# Fitting an antibody to a Rho termination factor-like domain

How does an antibody grip a surface where long, flexible charged side chains stand beside leucines and exposed backbone? Polar groups that give up water need new partners, while nonpolar ones need close cover. This is the problem posed by a patch of helices and loops on the Rho termination factor-like N-terminal domain-containing protein from Micromonospora.

Target sequence: MNGRDATADAVDRLATMASRAEGTAYLSPWPLRDLRELAAELGLRGVGALRKAELVERLVEHTIGYRLTSTALRRR

Starting antibody Fv: VH: QITLKESGPTLVKPTQTLTLTCTFSGFSLSTTPGRDSWIRQPPGKALEWLASILWDNKKDYNPSLKSRLTVTKDTSKNQVVLTMTNMDPVDTATYYCARAVDPDEEYWGQGTLVTVSS VL: DIQMTQSPSSLSTSVGDRVTITCRASQDIDEWFAWYQQKPGKAPKLLIYDADNLKSGVASRFSGSGSGTDFTFTISSLQPEDVATYFCQQGYSDPVTFGQGTKLEIK

A model of the two together, with the target as the first chain:
């Protein structure tokens, strides 16, 4: 139950982060259960076979990396 | 129904290059995310992970064997291919391919025994 | 590399008995951990993922527990079809590593 509240807060926090490094530092201490719950909340597929570092990277790219790519395209 | 099948030579000589092919049925590699891996098991010994290839073509190798391994994906043939150079008798093992999609969704081929001897 | 050490290496017991197998990781791996069953001449079969989650279609007599470095696999009541080798696997970091296995036999 309380895991959903933590994942919702995490989505909000990640949405405001300026860099991939900040997102990685934020998620890297997370236990497996919380990382999997966050991935499910974000609708990620095919992440169940990832190692921890890979799962964290995928979560960061999906939240922060996507936004940074979109911002770069708009500046052009 | 998803199945995996390993194919390739069952006997190779020392120093030769081994090429093994994993053929997937029941889904398309081009459209279905996952991690495809090669794992070997010497007779009577533990499993040893060799290499993986992800849906986005990212590749990972066992560091102790990395200089000898290449993994590739051919989506047109629905295959993943392992190449291992400079084979030695200690490389004699059953070689498996496996696919993992989610923690609860994992598939293994039946395995193929590769014997390395003169 | 993360070493996975299983105990015991072999076990012989009776149908209906409770079976316990342990696995120790050389470092903290949280719950990035699985149990597999392998019968002679067959590929490994995943039984338990994320330390304590039973894979779909696996009999409820199988269970797992643990987190960090110490993990336990239990068969609550051994059945004849459970004769196999059981081994653990860490999925925390590459290279993925496996325990040496526990050969389970019926007396």
């Amino acid at each position: 139950m309380n895991g959903r509240d933590a994942t919702a807060d995490a989505v909000d926090r990640l949405a405001t982060m300026a860099s991939r490094a900040e997102g990685t530092a934020y998620l890297s201490p997370w236990p497996l259960r919380d990382l999997r719950e966050l991935a499910a909340e974000l609708g990620l597929r095919g992440v169940g076979a990832l190692r921890k570092a890979e799962l964290v990277e995928r979560l960061v790219e999906h939240t922060i990396g996507y936004r940074l790519t979109s911002t770069a395209l708009r500046r052009r | 129904q998803i199945t995996l099948k390993e194919s390739g030579p069952t006997l190779v000589k020392p120093t030769q290059t081994l090429t093994l092919t994993c053929t997937f049925s029941g889904f398309s590699l081009s459209t279905t995310p996952g991690r495809d891996s090669w794992i070997r098991q010497p007779p009577g010994k533990a499993l040893e992970w060799l290499a993986s290839i992800l849906w986005d073509n990212k590749k990972d190798y066992n560091p102790s064997l990395k200089s000898r391994l290449t993994v590739t994906k051919d989506t047109s043939k629905n295959q993943v291919v392992l190449t291992m150079t400079n084979m030695d008798p200690v490389d004699t093992a059953t070689y498996y391919c496996a696919r993992a999609v989610d923690p609860d969704e994992e598939y293994w081929g039946q395995g193929t025994l590769v014997t390395v001897s003169s | 590399d993360i070493q996975m050490t299983q105990s015991p290496s072999s076990l012989s017991t009776s149908v209906g008995d409770r079976v316990t197998i342990t696995c120790r990781a050389s470092q903290d791996i949280d719950e990035w951990f699985a149990w597999y069953q392998q019968k002679p001449g067959k590929a490994p079969k995943l039984l338990i993922y994320d330390a304590d989650n039973l894979k779909s279609g696996v009999a409820s007599r199988f269970s797992g527990s643990g987190s960090g470095t110490d993990f336990t696999f239990t068969i609550s009541s051994l059945q004849p079809e459970d004769v196999a080798t059981y081994f653990c696997q860490q999925g925390y970091s590459d290279p993925v590593t496996f325990g040496q296995g526990t050969k389970l036999e019926i007396k």

Every structure and binding verdict here comes from computation, not experiment. Antibody residues carry H: or L: for the heavy or light chain, and target residues have no prefix. Numbering is sequential along each chain.

## Design 1: H:P103Y and L:V96T

With H:P103Y and L:V96T, the antibody is expected to be a stronger binder than the start. In CDR-H3, H:Tyr103 lies against Arg36 and Gly48, as the proline did. In CDR-L3, L:Thr96 keeps valine's contact with Arg51 while replacing a methyl with a hydroxyl. H:Asp102 also gains a hydrogen bond to the Gly48 backbone. Neither substitution can be credited alone, and both enter the running best.

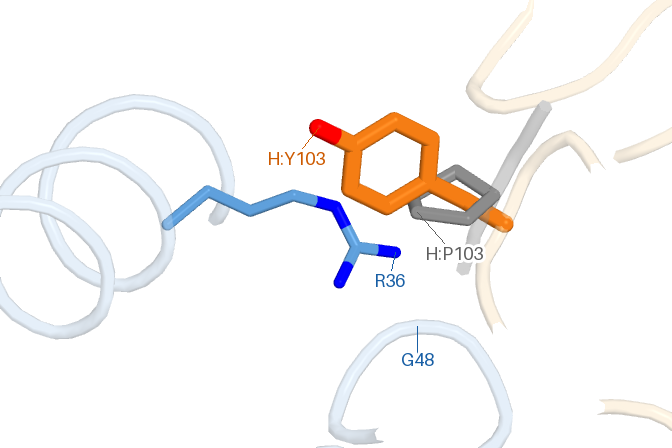
H:P103Y beside Arg36 and Gly48, with the old side chain gray, the new one orange and target residues blue. Here and below, any dashes link polar atoms that lie close in one sampled model; only those that persist from model to model count as bonds in the text.

## Design 2: H:D102S and L:D50G

Combining H:D102S with L:D50G is predicted to weaken binding greatly. In the running best, H:Asp102 hydrogen-bonds to the backbone of Val47 and Gly48, while L:Asp50 in CDR-L2 touches Leu32 and forms a salt bridge with Arg36. Removing both carboxylates probably costs these polar links, but the variant cannot be placed reliably on the target. Neither substitution is kept.

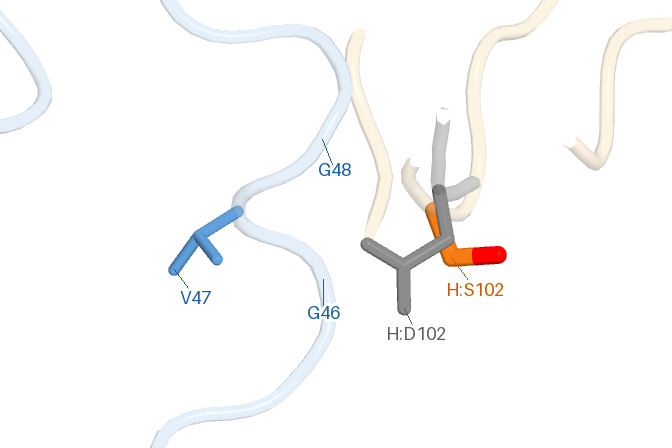
H:D102S overlaid on the earlier design's pose, near Gly46, Val47 and Gly48.

## Design 3: L:G91L

L:G91L is predicted to strengthen binding. The CDR-L3 glycine only grazes Leu50, Arg51 and Lys52, whereas leucine rests against Arg51. Arginine has a hydrocarbon stem beneath its charged tip, so added nonpolar cover plausibly helps. The gain comes even though H:Asp102 loses its hydrogen bond to Gly48, and L:Leu91 joins the running best.

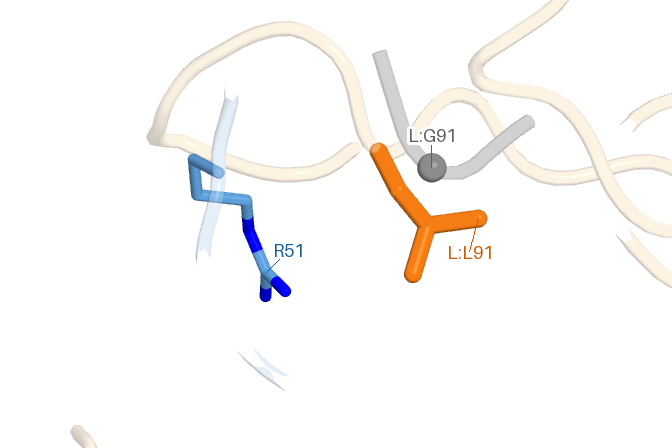
L:G91L beside Arg51.

## Design 4: H:D60S and H:Y103P

H:D60S and H:Y103P give what is expected to be a stronger binder. H:Asp60 in CDR-H2 sits near the similarly negative Glu54; serine makes no lasting contact and may simply relieve repulsion. The restored H:Pro103 meets Arg36 and Gly48, where tyrosine by now meets only Arg36. Elsewhere, H:Pro33 settles against Gly46 and H:Leu54 against Leu50. Both substitutions carry forward, their separate effects unknown.

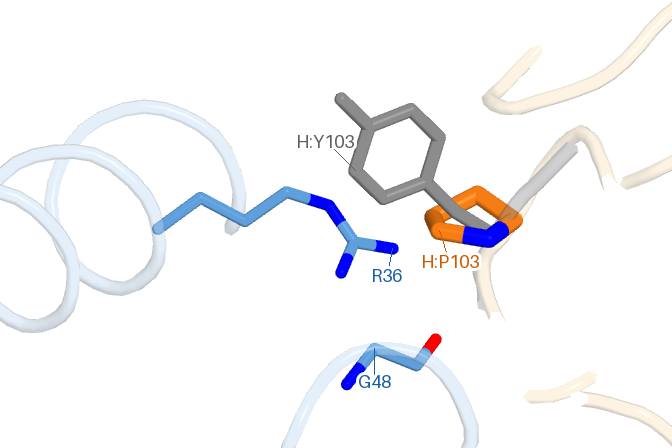
H:Y103P with Arg36 and Gly48.

## Design 5: L:W32M and L:D94W

Together, L:W32M and L:D94W are predicted to weaken binding severely. L:Trp32 in CDR-L1 spreads across Leu32, Arg51 and Lys52, and L:Asp94 in CDR-L3 pairs with the charge of Arg51. Methionine lacks the broad ring and tryptophan lacks the carboxylate, so either change could be responsible. No trustworthy arrangement emerges to distinguish them, and the running best stays at design 4.

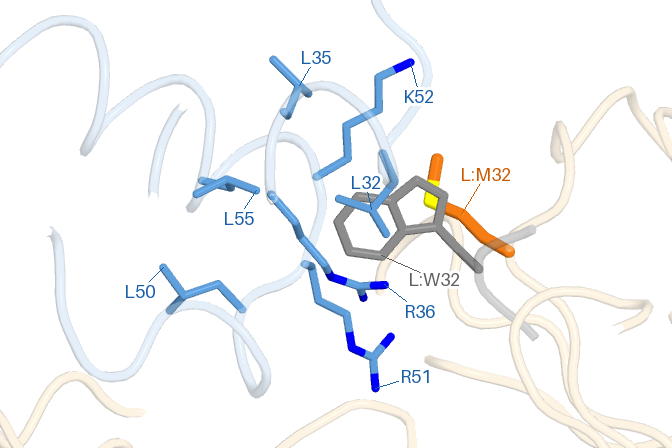
L:W32M among target residues including Leu32, Arg51, Lys52 and Leu55.

## Design 6: H:P33K and L:Y92R

The design carrying H:P33K and L:Y92R is expected to be a much weaker binder. H:Pro33 in CDR-H1 contacts Gly46, while L:Tyr92 in CDR-L3 lies along Lys52 and shares a backbone-to-backbone hydrogen bond with it. Extra positive charge may be unwelcome at this largely basic site, though the variant's placement is too uncertain to show it. Both substitutions are dropped.

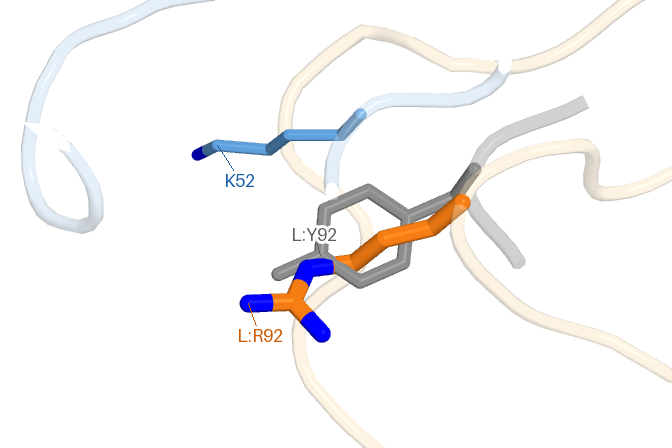
L:Y92R next to Lys52.

## Design 7: H:R35E and H:D102Y

H:R35E with H:D102Y is predicted to weaken binding sharply. H:Arg35 in CDR-H1 hydrogen-bonds to the Ala49 backbone, forms a salt bridge with Glu54 and leans on Arg51 despite their like charges. Glutamate instead pairs with Arg51, and the antibody shifts. H:Tyr102 takes over Arg36 and Gly48 from H:Pro103, and H:Lys58 gains a salt bridge with Glu54. The new pairings apparently fail to repay what is lost, so the running best stands.

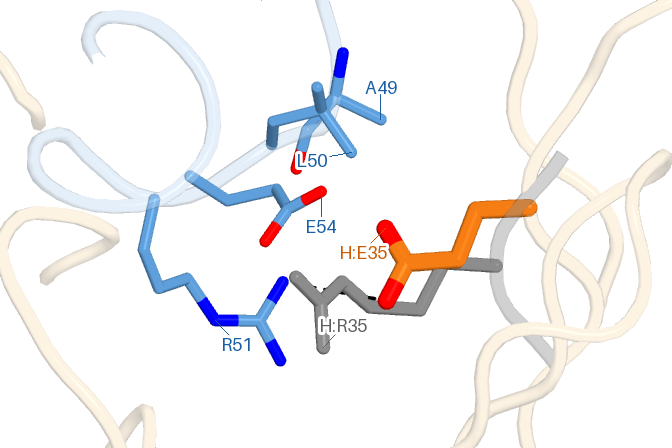
H:R35E with Ala49, Leu50, Arg51 and Glu54.

## Design 8: H:K58R and L:D30W

Introducing H:K58R and L:D30W is expected to give a far weaker binder. In CDR-H2, arginine preserves lysine's salt bridge with Glu57. In CDR-L1, L:Asp30 touches Pro31 and hydrogen-bonds to the Leu32 backbone; tryptophan covers Pro29, Trp30 and Pro31 but loses that bond. This is the likelier cause, although the pair does not isolate it. Neither change is retained.

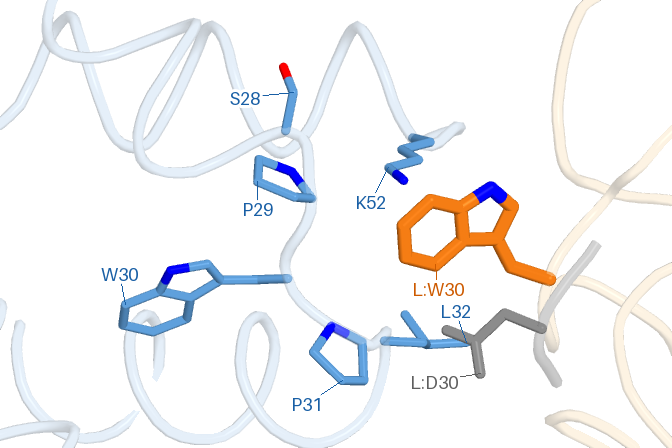
L:D30W near target residues including Pro29, Trp30, Pro31 and Leu32.

## Design 9: H:T31S and H:A100H

H:T31S and H:A100H leave predicted binding about the same. Neither threonine nor serine at H:31 engages the target steadily, and histidine at H:100 only brushes Ala49, as alanine does. Little changes at the interface, and design 4 remains the running best.

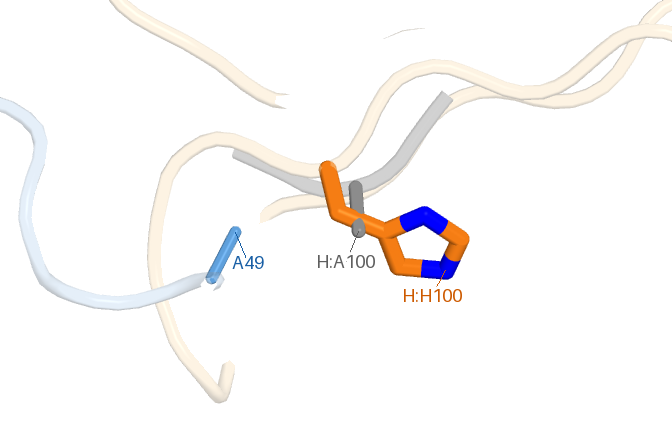
H:A100H beside Ala49.

## Design 10: L:D30I

On its own, L:D30I is predicted to weaken binding greatly. Isoleucine contacts Lys52 but gives up Pro31 and the hydrogen bond to Leu32. That leucine begins a helix, where exposed backbone NH groups typically welcome a carboxylate, and a hydrocarbon cannot play this role. L:Glu31 picks up a bond to the Leu32 backbone, apparently without compensating. The aspartate stays.

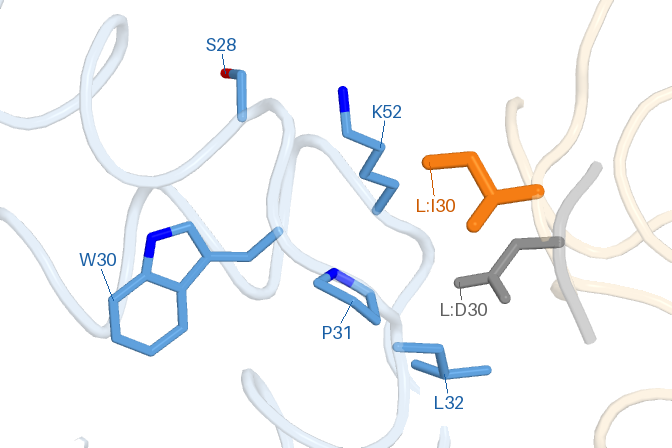
L:D30I with Ser28, Trp30, Pro31, Leu32 and Lys52.

## Design 11: L:D30E

The L:D30E variant is expected to be a weaker binder. Glutamate keeps the Leu32 backbone bond, which may explain why it costs less than isoleucine. It also adds a salt bridge with Lys52, yet loses contact with Pro31. Length therefore seems to matter alongside charge, and the running best keeps the shorter aspartate.

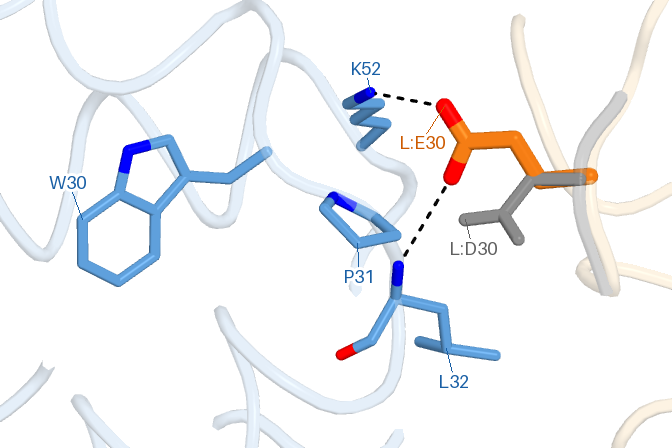
L:D30E with Trp30, Pro31, Leu32 and Lys52.

## Design 12: H:R35L

H:R35L is predicted to weaken binding substantially. Leucine nestles against Ala49 and Leu50 but cannot reproduce arginine's bonds to the Ala49 backbone and Glu54. Nearby, H:Pro33 trades Gly46 for Arg45, H:Ala100 meets Ala49, and H:Val101 forms a backbone hydrogen bond with Gly46. The large loss despite these adjustments suggests that arginine's polar contacts matter, and it stays.

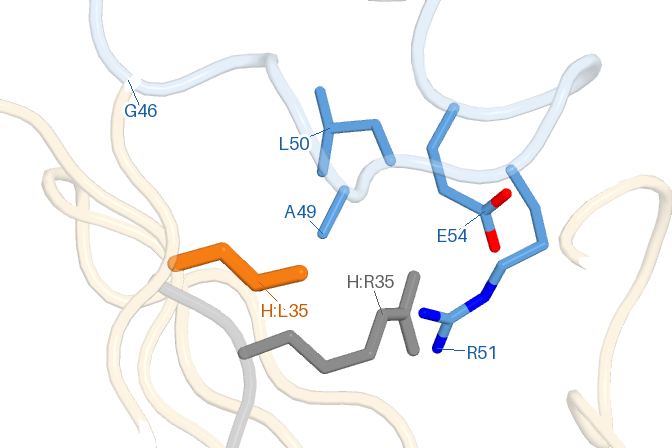
H:R35L among Gly46, Ala49, Leu50, Arg51 and Glu54.

## Design 13: H:R35D and L:D50F

With H:R35D and L:D50F, a much weaker binder is expected. Aspartate reverses the charge that pairs with Glu54, and phenylalanine removes the charge that pairs with Arg36. Lost salt bridges are a reasonable inference, but there is no dependable model of this complex. The running best is unchanged.

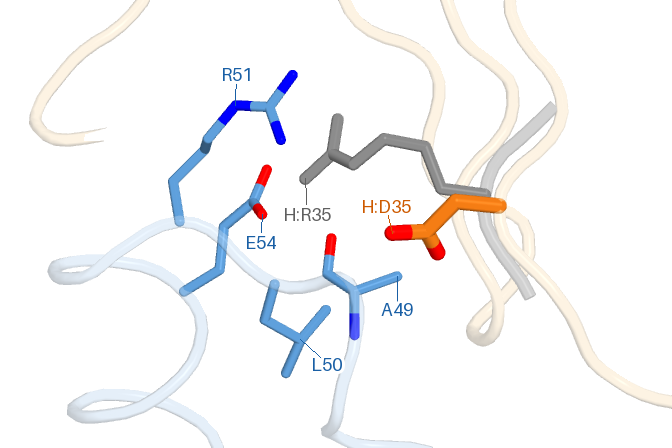
H:R35D overlaid on the earlier design's pose, with Ala49, Leu50, Arg51 and Glu54.

## Design 14: H:A100R and L:D30I

Pairing H:A100R with L:D30I is predicted to weaken binding by a wide margin. H:Arg100 reaches Ala49 but brings positive charge near Arg36. L:Ile30 merely skims Trp30 and Lys52, without aspartate's backbone bond, while H:Pro33 gains contact with Arg45. Because L:D30I is costly alone, the arginine's share is unclear. Both are set aside.

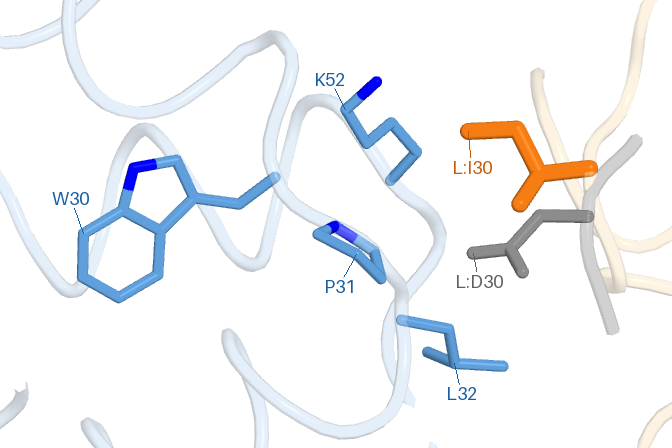
L:D30I near Trp30, Pro31, Leu32 and Lys52.

## Design 15: H:P33E and H:V101F

After H:P33E and H:V101F, predicted binding is essentially unchanged. H:Glu33 keeps proline's contact with Gly46, hydrogen-bonds to its backbone and touches Arg45. H:Phe101, like valine, hardly reaches Gly48 and Ala49. The contacts do not explain the lack of gain, and the running best holds.

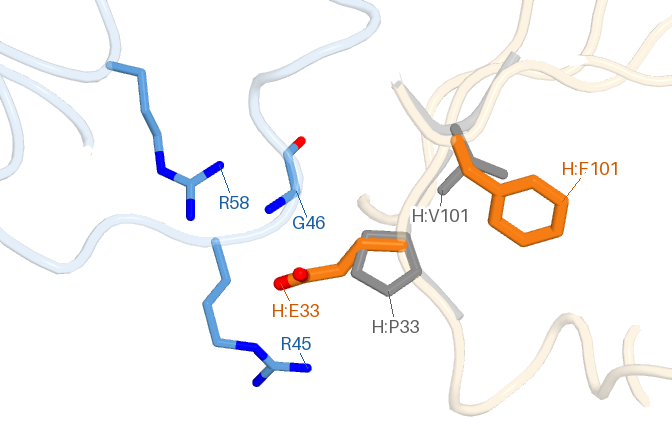
H:P33E and H:V101F with Arg45, Gly46 and Arg58.

## What this target wants from a binder

Design 4 is the overall best and is expected to be a far stronger binder than the start. It carries H:D60S, L:G91L and L:V96T, with H:103 back to proline, and its interface is modelled with confidence.

Final sequence: VH: QITLKESGPTLVKPTQTLTLTCTFSGFSLSTTPGRDSWIRQPPGKALEWLASILWDNKKSYNPSLKSRLTVTKDTSKNQVVLTMTNMDPVDTATYYCARAVDPDEEYWGQGTLVTVSS VL: DIQMTQSPSSLSTSVGDRVTITCRASQDIDEWFAWYQQKPGKAPKLLIYDADNLKSGVASRFSGSGSGTDFTFTISSLQPEDVATYFCQQLYSDPTTFGQGTKLEIK

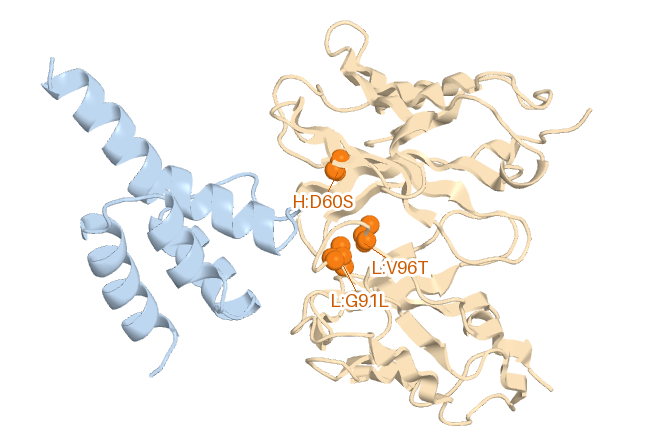
The final complex, with the target pale blue, the antibody pale orange and side chains that differ from the start as orange spheres.

The predictions most clearly favor a short carboxylate at L:30 for the Leu32 backbone, arginine at H:35 for Ala49 and Glu54, and leucine over glycine at L:91 near Arg51. Single substitutions support each choice.

Paired substitutions, with less certainty, favor aspartates at L:50 and L:94 facing Arg36 and Arg51, tryptophan at L:32 across Leu32, Arg51 and Lys52, and tyrosine at L:92 along Lys52. A small neutral residue at H:60, threonine at L:96 and proline at H:103 accompany the best predicted interface.

The predictions discourage replacing the charged anchors with hydrophobic side chains, reversing the charge at H:35 or lengthening L:Asp30. They favor keeping existing polar partners satisfied over adding contacts at their expense.